The binder covered a largely helical surface of a CheY or CheY-like receiver domain from Thermoflavifilum. On this surface, two tyrosines and several aliphatic side chains lay among charged residues, with a loop alongside.

Target sequence: MNAIAKYHLIMIVDDNYIDRYVAESCLKKLQVCEQVVSVESGQEALQYLQSHESSPESVPDIILLDIRMPGMDGFEFLDAFSKLSASIREHCEIVMLSSTIDPYDLDRIKQHEIVKRFLSKPFSKDAALSL

Starting minibinder, 71 residues: NNFKSEEEQYKEAKKFFREELKGEISEKELDKKIDDFLVALKKLQKAFNGDLSDKEVEDLAKSYLEQIRNQ

Computed backbone of the complex, before any changes:
């Protein structure tokens, strides 16, 4: 390997295990990051972030966040995320994922300055390289 | 080309999972797990324009097998 991965840690938050597996496989094959953490829900993602506040190497550089999840959806996650410590909020960049591009969702995403990008599912080689 | 066709890769993955998981889970559950893997593999082949090597497909299958056994 002739290049250092661009990111240290990327987190995938998605309730669909096939989509998590595909995204993780893409990131690893393209060596976009050194490590991947995947969780099934926004609640698990928040728990992970809170439990690692004092461990900078365990705080994700990018969070790939599904919009539509049961329980806590992606927007509810963003609201909770905004209340976390500055060390997490200022380090993590949020990339939202959706199966469809909805103008209403785009408007809501624009209100969250911490959201870096909005991408369509399924996660692909081009999406991975664009990070 | 040194790579097996997509259909040959699918047949080999199906055979692999059936042999490795024989008797470990029900046939109905096994069929579902195989179908799920094949959906994932199809998405990955599309993402990489069909250019997953035989070794990469084998590694994916082995990784998925480990997931099944660790549940």
């Amino acid at each position: 390997m002739n290049a250092i991965a661009k990111y240290h840690l990327i987190m995938i938050v998605d309730d669909n295990y096939i989509d998590r597996y595909v995204a993780e496989s893409c990131l690893k094959k393209l060596q976009v990051c050194e490590q991947v953490v995947s969780v099934e829900s926004g609640q698990e993602a928040l728990q992970y972030l809170q439990s690692h506040e004092s461990s900078p190497e365990s705080v994700p550089d990018i969070i790939l966040l599904d919009i539509r999840m049961p329980g806590m959806d992606g927007f509810e996650f963003l609201d909770a995320f905004s209340k976390l410590s500055a060390s997490i909020r200022e380090h993590c960049e949020i990339v939202m994922l959706s199966s469809t591009i909805d103008p209403y969702d785009l408007d809501r995403i624009k209100q969250h300055e911490i959201v870096k990008r909005f991408l369509s599912k399924p996660f692909s080689k081009d999406a991975a390289l664009s990070l | 080309n040194n790579f097996k066709s997509e259909e040959e890769q699918y047949k080999e993955a199906k055979k692999f999972f059936r042999e490795e998981l024989k008797g470990e889970i029900s046939e109905k559950e096994l069929d579902k797990k195989i179908d799920d893997f094949l959906v994932a593999l199809k998405k990955l082949q599309k993402a990489f324009n069909g250019d997953l090597s035989d070794k990469e497909v084998e590694d994916l299958a082995k990784s998925y097998l480990e997931q099944i056994r660790n549940q």

All structures were computed, and effects on binding were predicted from them rather than measured.

The binder's second helix supplied most of the starting interface. Its Asp36 and Val39 lay against target Ile18, Ala40 against target Tyr21, and Leu44 against target Val22 and Ser25, while its Phe48 nestled among target Cys26, Lys29, Leu30 and Lys125. Salt bridges joined binder Lys43 to target Asp19 and, from the third helix, binder Glu56 to target Lys29. Each design was made from, and compared with, the best one so far, termed the template.

## Design 1: A40Q+L60I

The model indicated that A40Q+L60I greatly weakened the interface. Binder Ala40 and Leu60 had both rested on target Tyr21, with Leu60 adding a backbone hydrogen bond. The variant could not be placed reliably, but a longer glutamine and a β-branched isoleucine may have fitted poorly around that ring. The starting design remained the template.

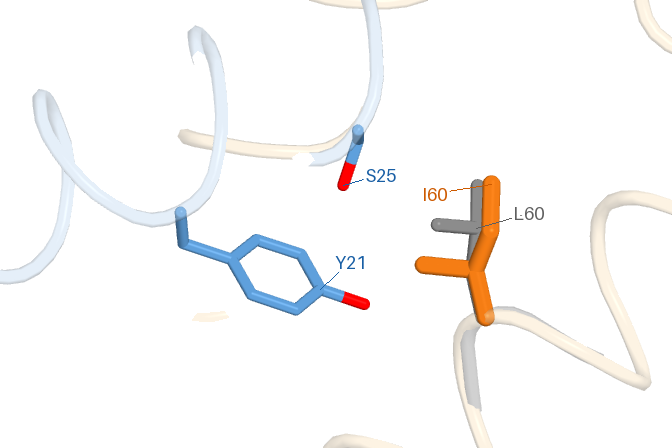
L60I laid onto the template's pose near target Tyr21 and Ser25, with the old side chain gray, the new one orange and target residues blue. The close-ups each come from a single predicted structure, whose polar contacts are dashed; the description keeps to bonds found in a majority of the models.

## Design 2: L44K+L60F

With L44K+L60F applied, predicted binding was sharply reduced. Binder Leu44 had covered target Val22 and Ser25, and binder Leu60 had met target Tyr21. The new contacts were uncertain; lysine plausibly brought charge into a nonpolar contact, while phenylalanine may have crowded the tyrosine.

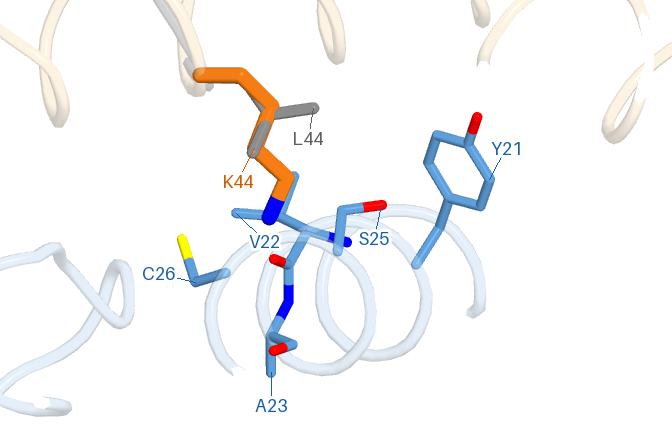
L44K laid onto the template's pose near target Val22, Ser25 and Cys26.

## Design 3: L44H+L52I

The L44H+L52I variant's computed affinity was far lower than the template's. Histidine replaced the binder leucine facing target Val22, and isoleucine altered a binder loop residue that leaned on target Lys29. No dependable arrangement emerged. A polar ring may have been a poor partner for valine, although the loop edit could also have contributed.

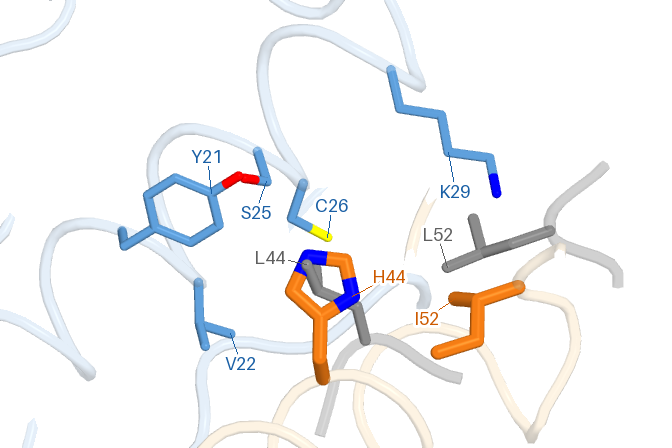
L44H+L52I with target Val22, Ser25 and Lys29.

## Design 4: D36F+V39Y

According to the model, D36F+V39Y weakened the interface. Both binder positions had touched target Ile18. Aromatic rings can pack well against isoleucine, but two may have been too bulky here, an inference that the variant's uncertain placement left untested.

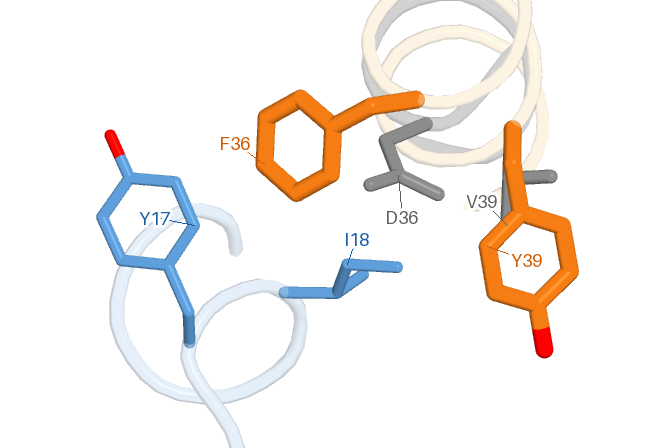
D36F+V39Y beside target Tyr17 and Ile18.

## Design 5: F37W+A40K

With F37W+A40K in place, binding was expected to fall steeply. Binder Phe37 had only grazed target Tyr21, whereas binder Ala40 sat directly against it. The new geometry was unresolved, but enlarging both side chains could have held the second helix away from the target.

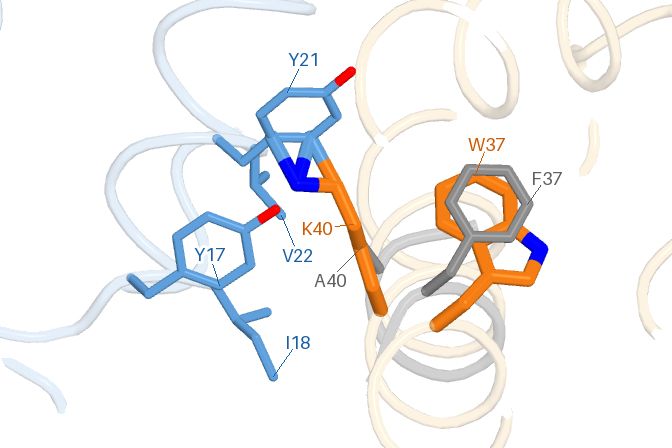
F37W+A40K near target Tyr17, Ile18 and Tyr21.

## Design 6: A40G+L44E

Modelled affinity for A40G+L44E was much lower than for the template. The edits removed the binder methyl group facing target Tyr21 and introduced a carboxylate where leucine had met target Val22. Lost packing, a less stable helix and the cost of burying charge were all possible causes, with no trustworthy structure to distinguish them.

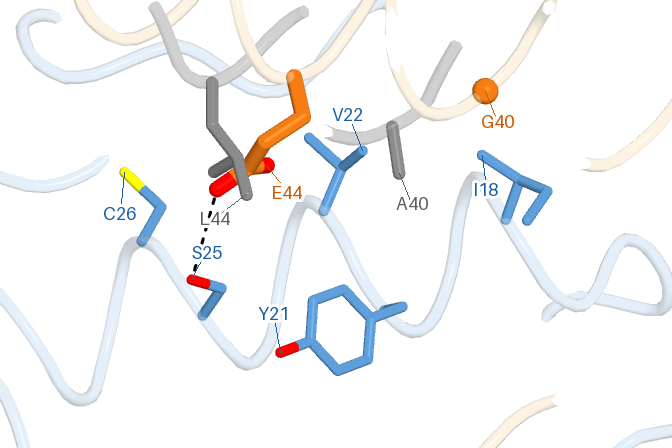
A40G+L44E with target Tyr21, Val22 and Ser25.

## Design 7: A40L+F48E

The model suggested that A40L+F48E severely weakened the interface. Binder Phe48 had been surrounded by target Cys26, Lys29, Leu30 and Lys125. Glutamate might seem suited to those lysines, yet no credible complex appeared. The site may have needed a nonpolar ring, or leucine may have been too large at binder position 40.

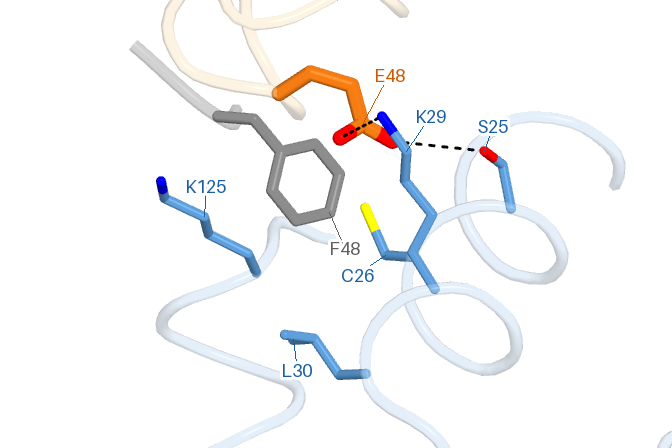
F48E among target Cys26, Lys29, Leu30 and Lys125.

## Design 8: L44Y+A47L

Once L44Y+A47L was applied, predicted binding dropped markedly. Binder Leu44 and Ala47, about a helical turn apart, had contacted target Val22 and Ser124, respectively. Where their replacements would sit was unclear, but the added volume may have prevented a close approach.

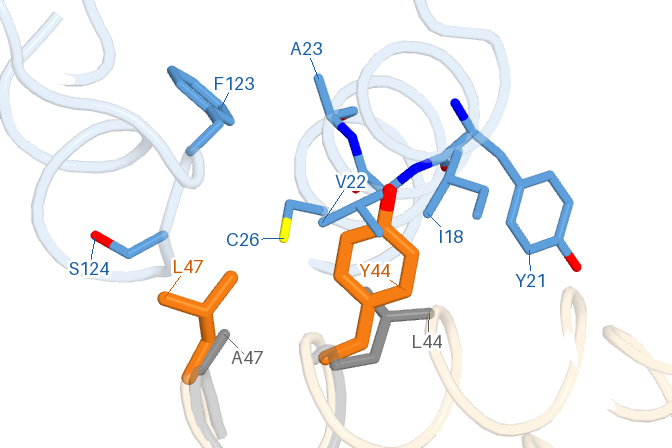
L44Y+A47L laid onto the template's pose near target Val22, Cys26 and Ser124.

## Design 9: K43V+L44M

The K43V+L44M variant had lower predicted affinity than the template. Valine could not reproduce the salt bridge from binder Lys43 to target Asp19, while methionine kept binder position 44 nonpolar but changed its shape. Either might have mattered, and the new contacts could not be established.

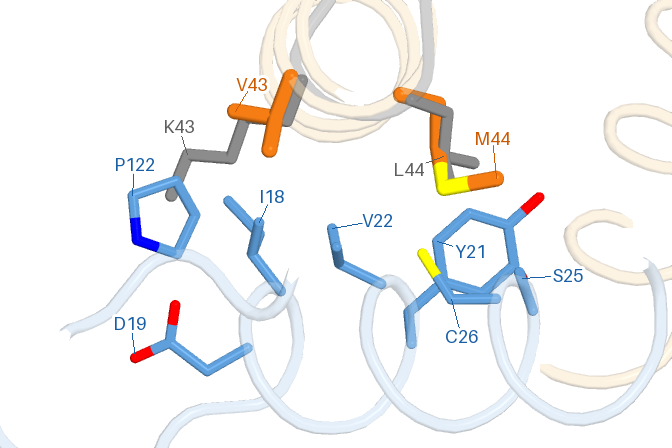
K43V+L44M with target Asp19, Val22 and Ser25.

## Design 10: F48L+E56L

In the model, F48L+E56L weakened the interface substantially. Both original binder residues had engaged target Lys29, Phe48 through packing and Glu56 through charge. The variant had no well-defined placement, perhaps because it both shrank the hydrophobic side chain and gave up the salt bridge.

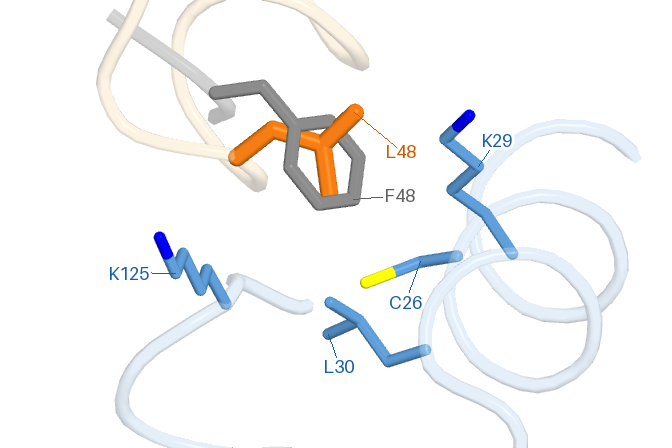
F48L among target Cys26, Lys29, Leu30 and Lys125.

## Design 11: A47K+Q67D

With A47K+Q67D introduced, computed binding was greatly reduced. Binder Ala47 had abutted target Ser124, whereas binder Gln67 only brushed target Tyr21. Although the resulting geometry was doubtful, a long cationic side chain may have been hard to accommodate near target Ser124 and Lys125.

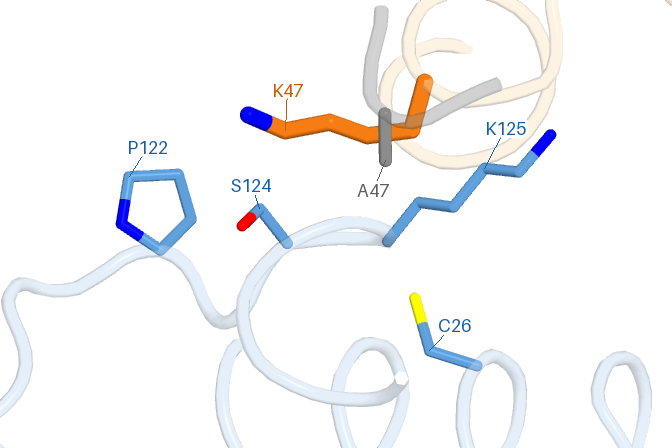
A47K near target Pro122, Ser124 and Lys125.

## Design 12: K43S+A47V

The expected affinity of K43S+A47V was below the template's. Serine lacked the charge and reach that had linked binder Lys43 to target Asp19, and valine added branching where binder Ala47 met target Ser124. Both also tend to favor helices less than the residues they replaced. Without a reliable complex, these explanations remained tentative.

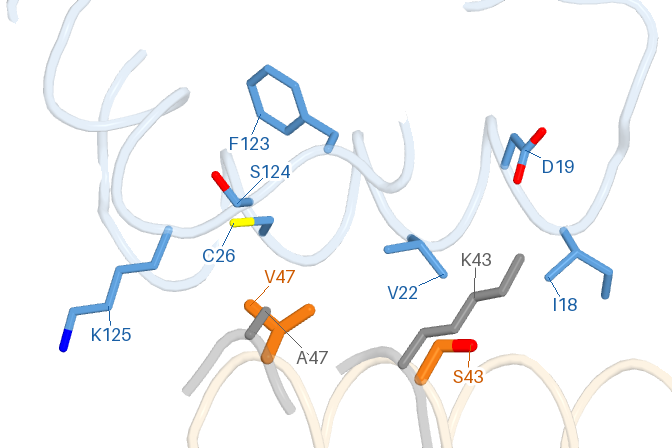
K43S+A47V with target Asp19, Val22 and Ser124.

## Design 13: F48Y+E56K

The model predicted that F48Y+E56K strongly weakened the interface. Binder Glu56 had paired with target Lys29, so reversing its charge probably introduced repulsion. Tyrosine also added a hydroxyl to the ring that had lain against target Cys26 and Leu30. Neither new side chain could be located with confidence, and the starting design was still the template.

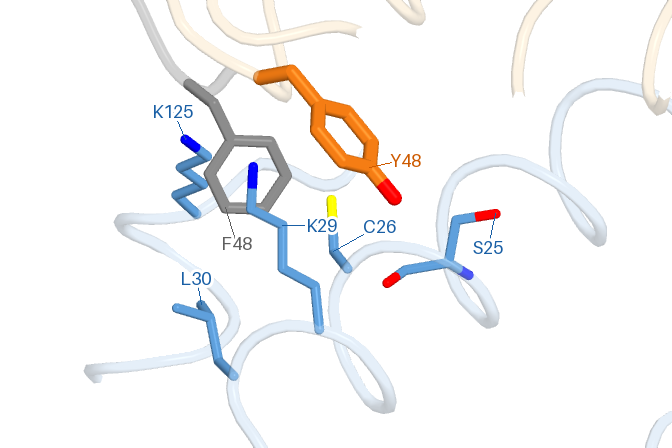
F48Y among target Cys26, Lys29, Leu30 and Lys125.

## Design 14: F3Y+N70K

With F3Y+N70K applied, predicted binding was enhanced. Neither binder position, one in the N-terminal loop and one late in the third helix, touched the target consistently before or after, so direct contacts did not explain the gain.

The binder nevertheless shifted. Its Ala40 reached target Ile18, its Phe48 met target Ser25, and its Asp51 gained a backbone hydrogen bond to target Lys29. Meanwhile, binder Asp36 and Val39 left target Ile18, and binder Lys43 left target Val22. Both edits were carried into the new template.

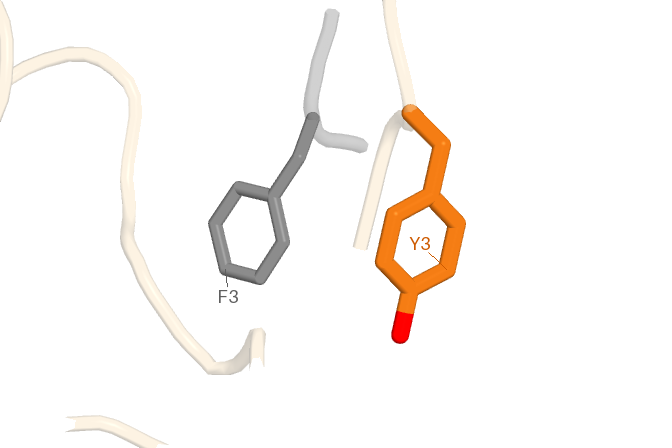
F3Y, with the old binder laid onto the new pose and no target residue near enough to draw.

## Design 15: L44H+Q67E

Relative to this template, L44H+Q67E had far lower modelled affinity. Binder Leu44 had still covered target Val22, and binder Gln67 had come to rest on target Tyr17. The variant's contacts were indeterminate. As in design 3, histidine may have suited the valine poorly, though again it was not tested alone.

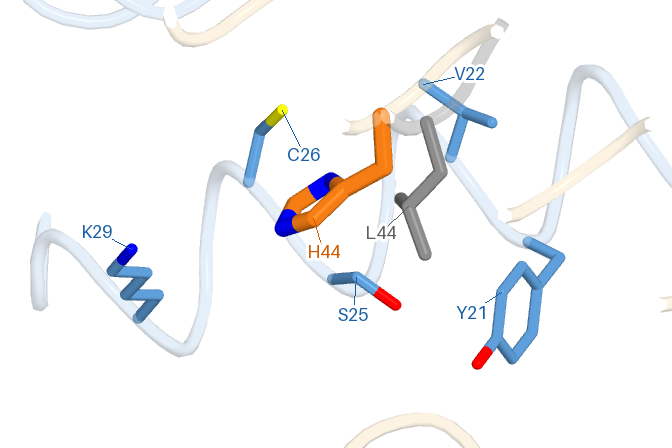
L44H near target Tyr21, Val22 and Ser25.

## Design 16: F48I+D59V

Modelling indicated that F48I+D59V weakened the interface considerably. Binder Phe48 had spanned target Ser25, Cys26, Lys29 and Lys125, while binder Asp59 scarcely reached target Tyr21. No convincing complex was obtained. Isoleucine may have failed to fill the ring's space, and valine may have destabilized the third helix.

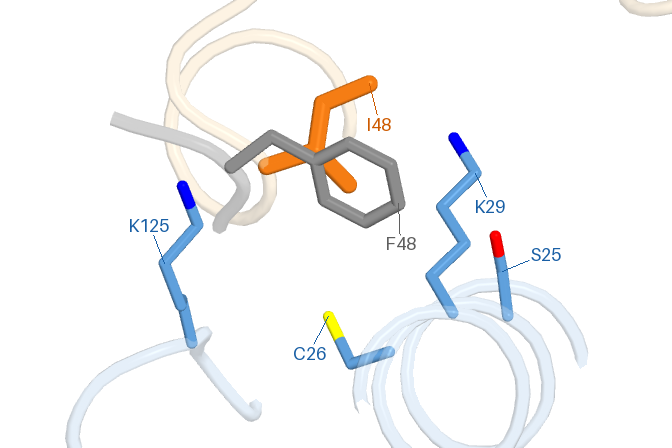
F48I among target Ser25, Cys26, Lys29 and Lys125.

## Design 17: A47G+Y64F

With A47G+Y64F in place, binding was predicted to improve. Binder Gly47 gave up alanine's contact with target Ser124 but kept the hydrogen bond between its backbone and that of target Lys125. Binder Phe64 lay against target Tyr17 and Tyr21, whereas the tyrosine it replaced had met target Tyr17 and Ile18.

The binder moved again, and its Asp36 now touched target Ile18 and Tyr17, hydrogen bonding to the latter. The contacts that binder Ala40, Phe48 and Asp51 had gained in design 14 were lost. Glycine may have eased the fit against the target loop, and phenylalanine may have better suited the paired tyrosines, but their contributions could not be separated. Both entered the template.

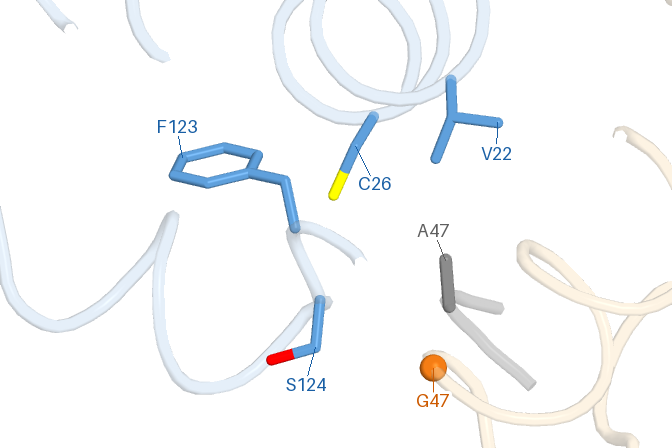
A47G near target Val22, Cys26, Phe123 and Ser124.

## Design 18: D31I+Q67M

The D31I+Q67M variant's computed affinity was higher than the template's. Binder Met67 settled against target Tyr17 and Tyr21, which glutamine had only skimmed, plausibly because a flexible thioether packs well on aromatic rings. Binder position 31 made no persistent target contact as either residue, although an indirect effect remained possible. Both edits were kept.

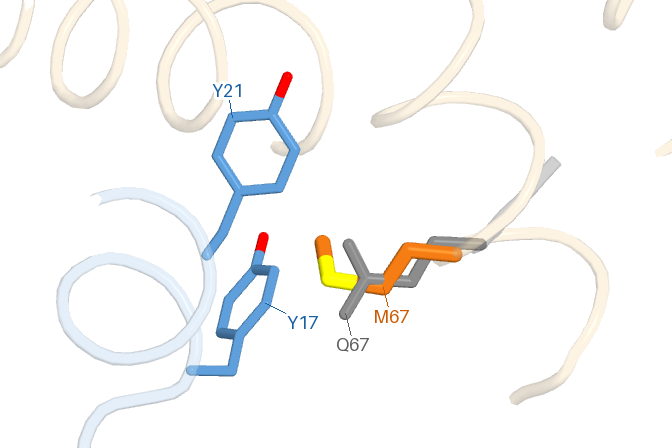
Q67M beside target Tyr17 and Tyr21.

## The resulting binder and the target's preferences

Design 18 was the best overall. It carried F3Y+D31I+A47G+Y64F+Q67M+N70K, had a confidently modelled interface, and was predicted to bind far better than the starting design.

Final sequence: NNYKSEEEQYKEAKKFFREELKGEISEKELIKKIDDFLVALKKLQKGFNGDLSDKEVEDLAKSFLEMIRKQ

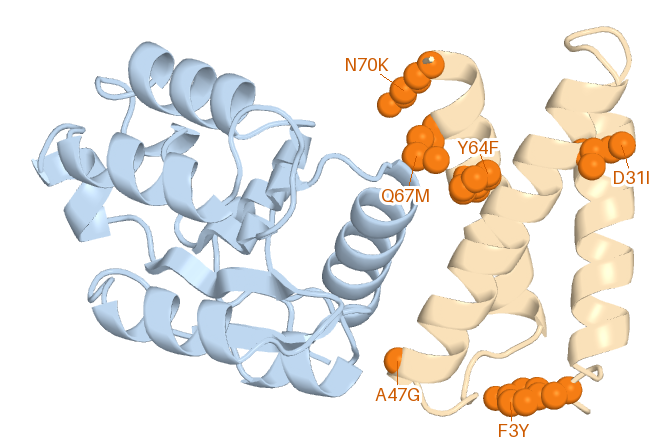
The final complex, with the target pale blue, the binder pale orange and side chains that differ from the start as orange spheres.

The predictions favored a closely fitted nonpolar core on the binder's second helix: Ala40 against target Tyr21, Leu44 against target Val22 and Ser25, and Phe48 among target Cys26, Lys29, Leu30 and Lys125. Complementary charges flanked it, with binder Lys43 facing target Asp19 and binder Glu56 facing target Lys29. A very small residue suited binder position 47, whose backbone bonded to target Lys125. Target Tyr17 and Tyr21 were best covered by nonpolar binder side chains, Phe64 and Met67, accompanied by hydrogen bonds from binder Asp36, Ser63 and the Leu60 backbone.

Because edits came in pairs, preferences at single positions remained inferences. Within that limit, the predictions argued against aromatic bulk at binder positions 36 and 39 together, enlarging positions 40 or 47, replacing Leu44 or Phe48 even with similar residues, and sacrificing either salt bridge.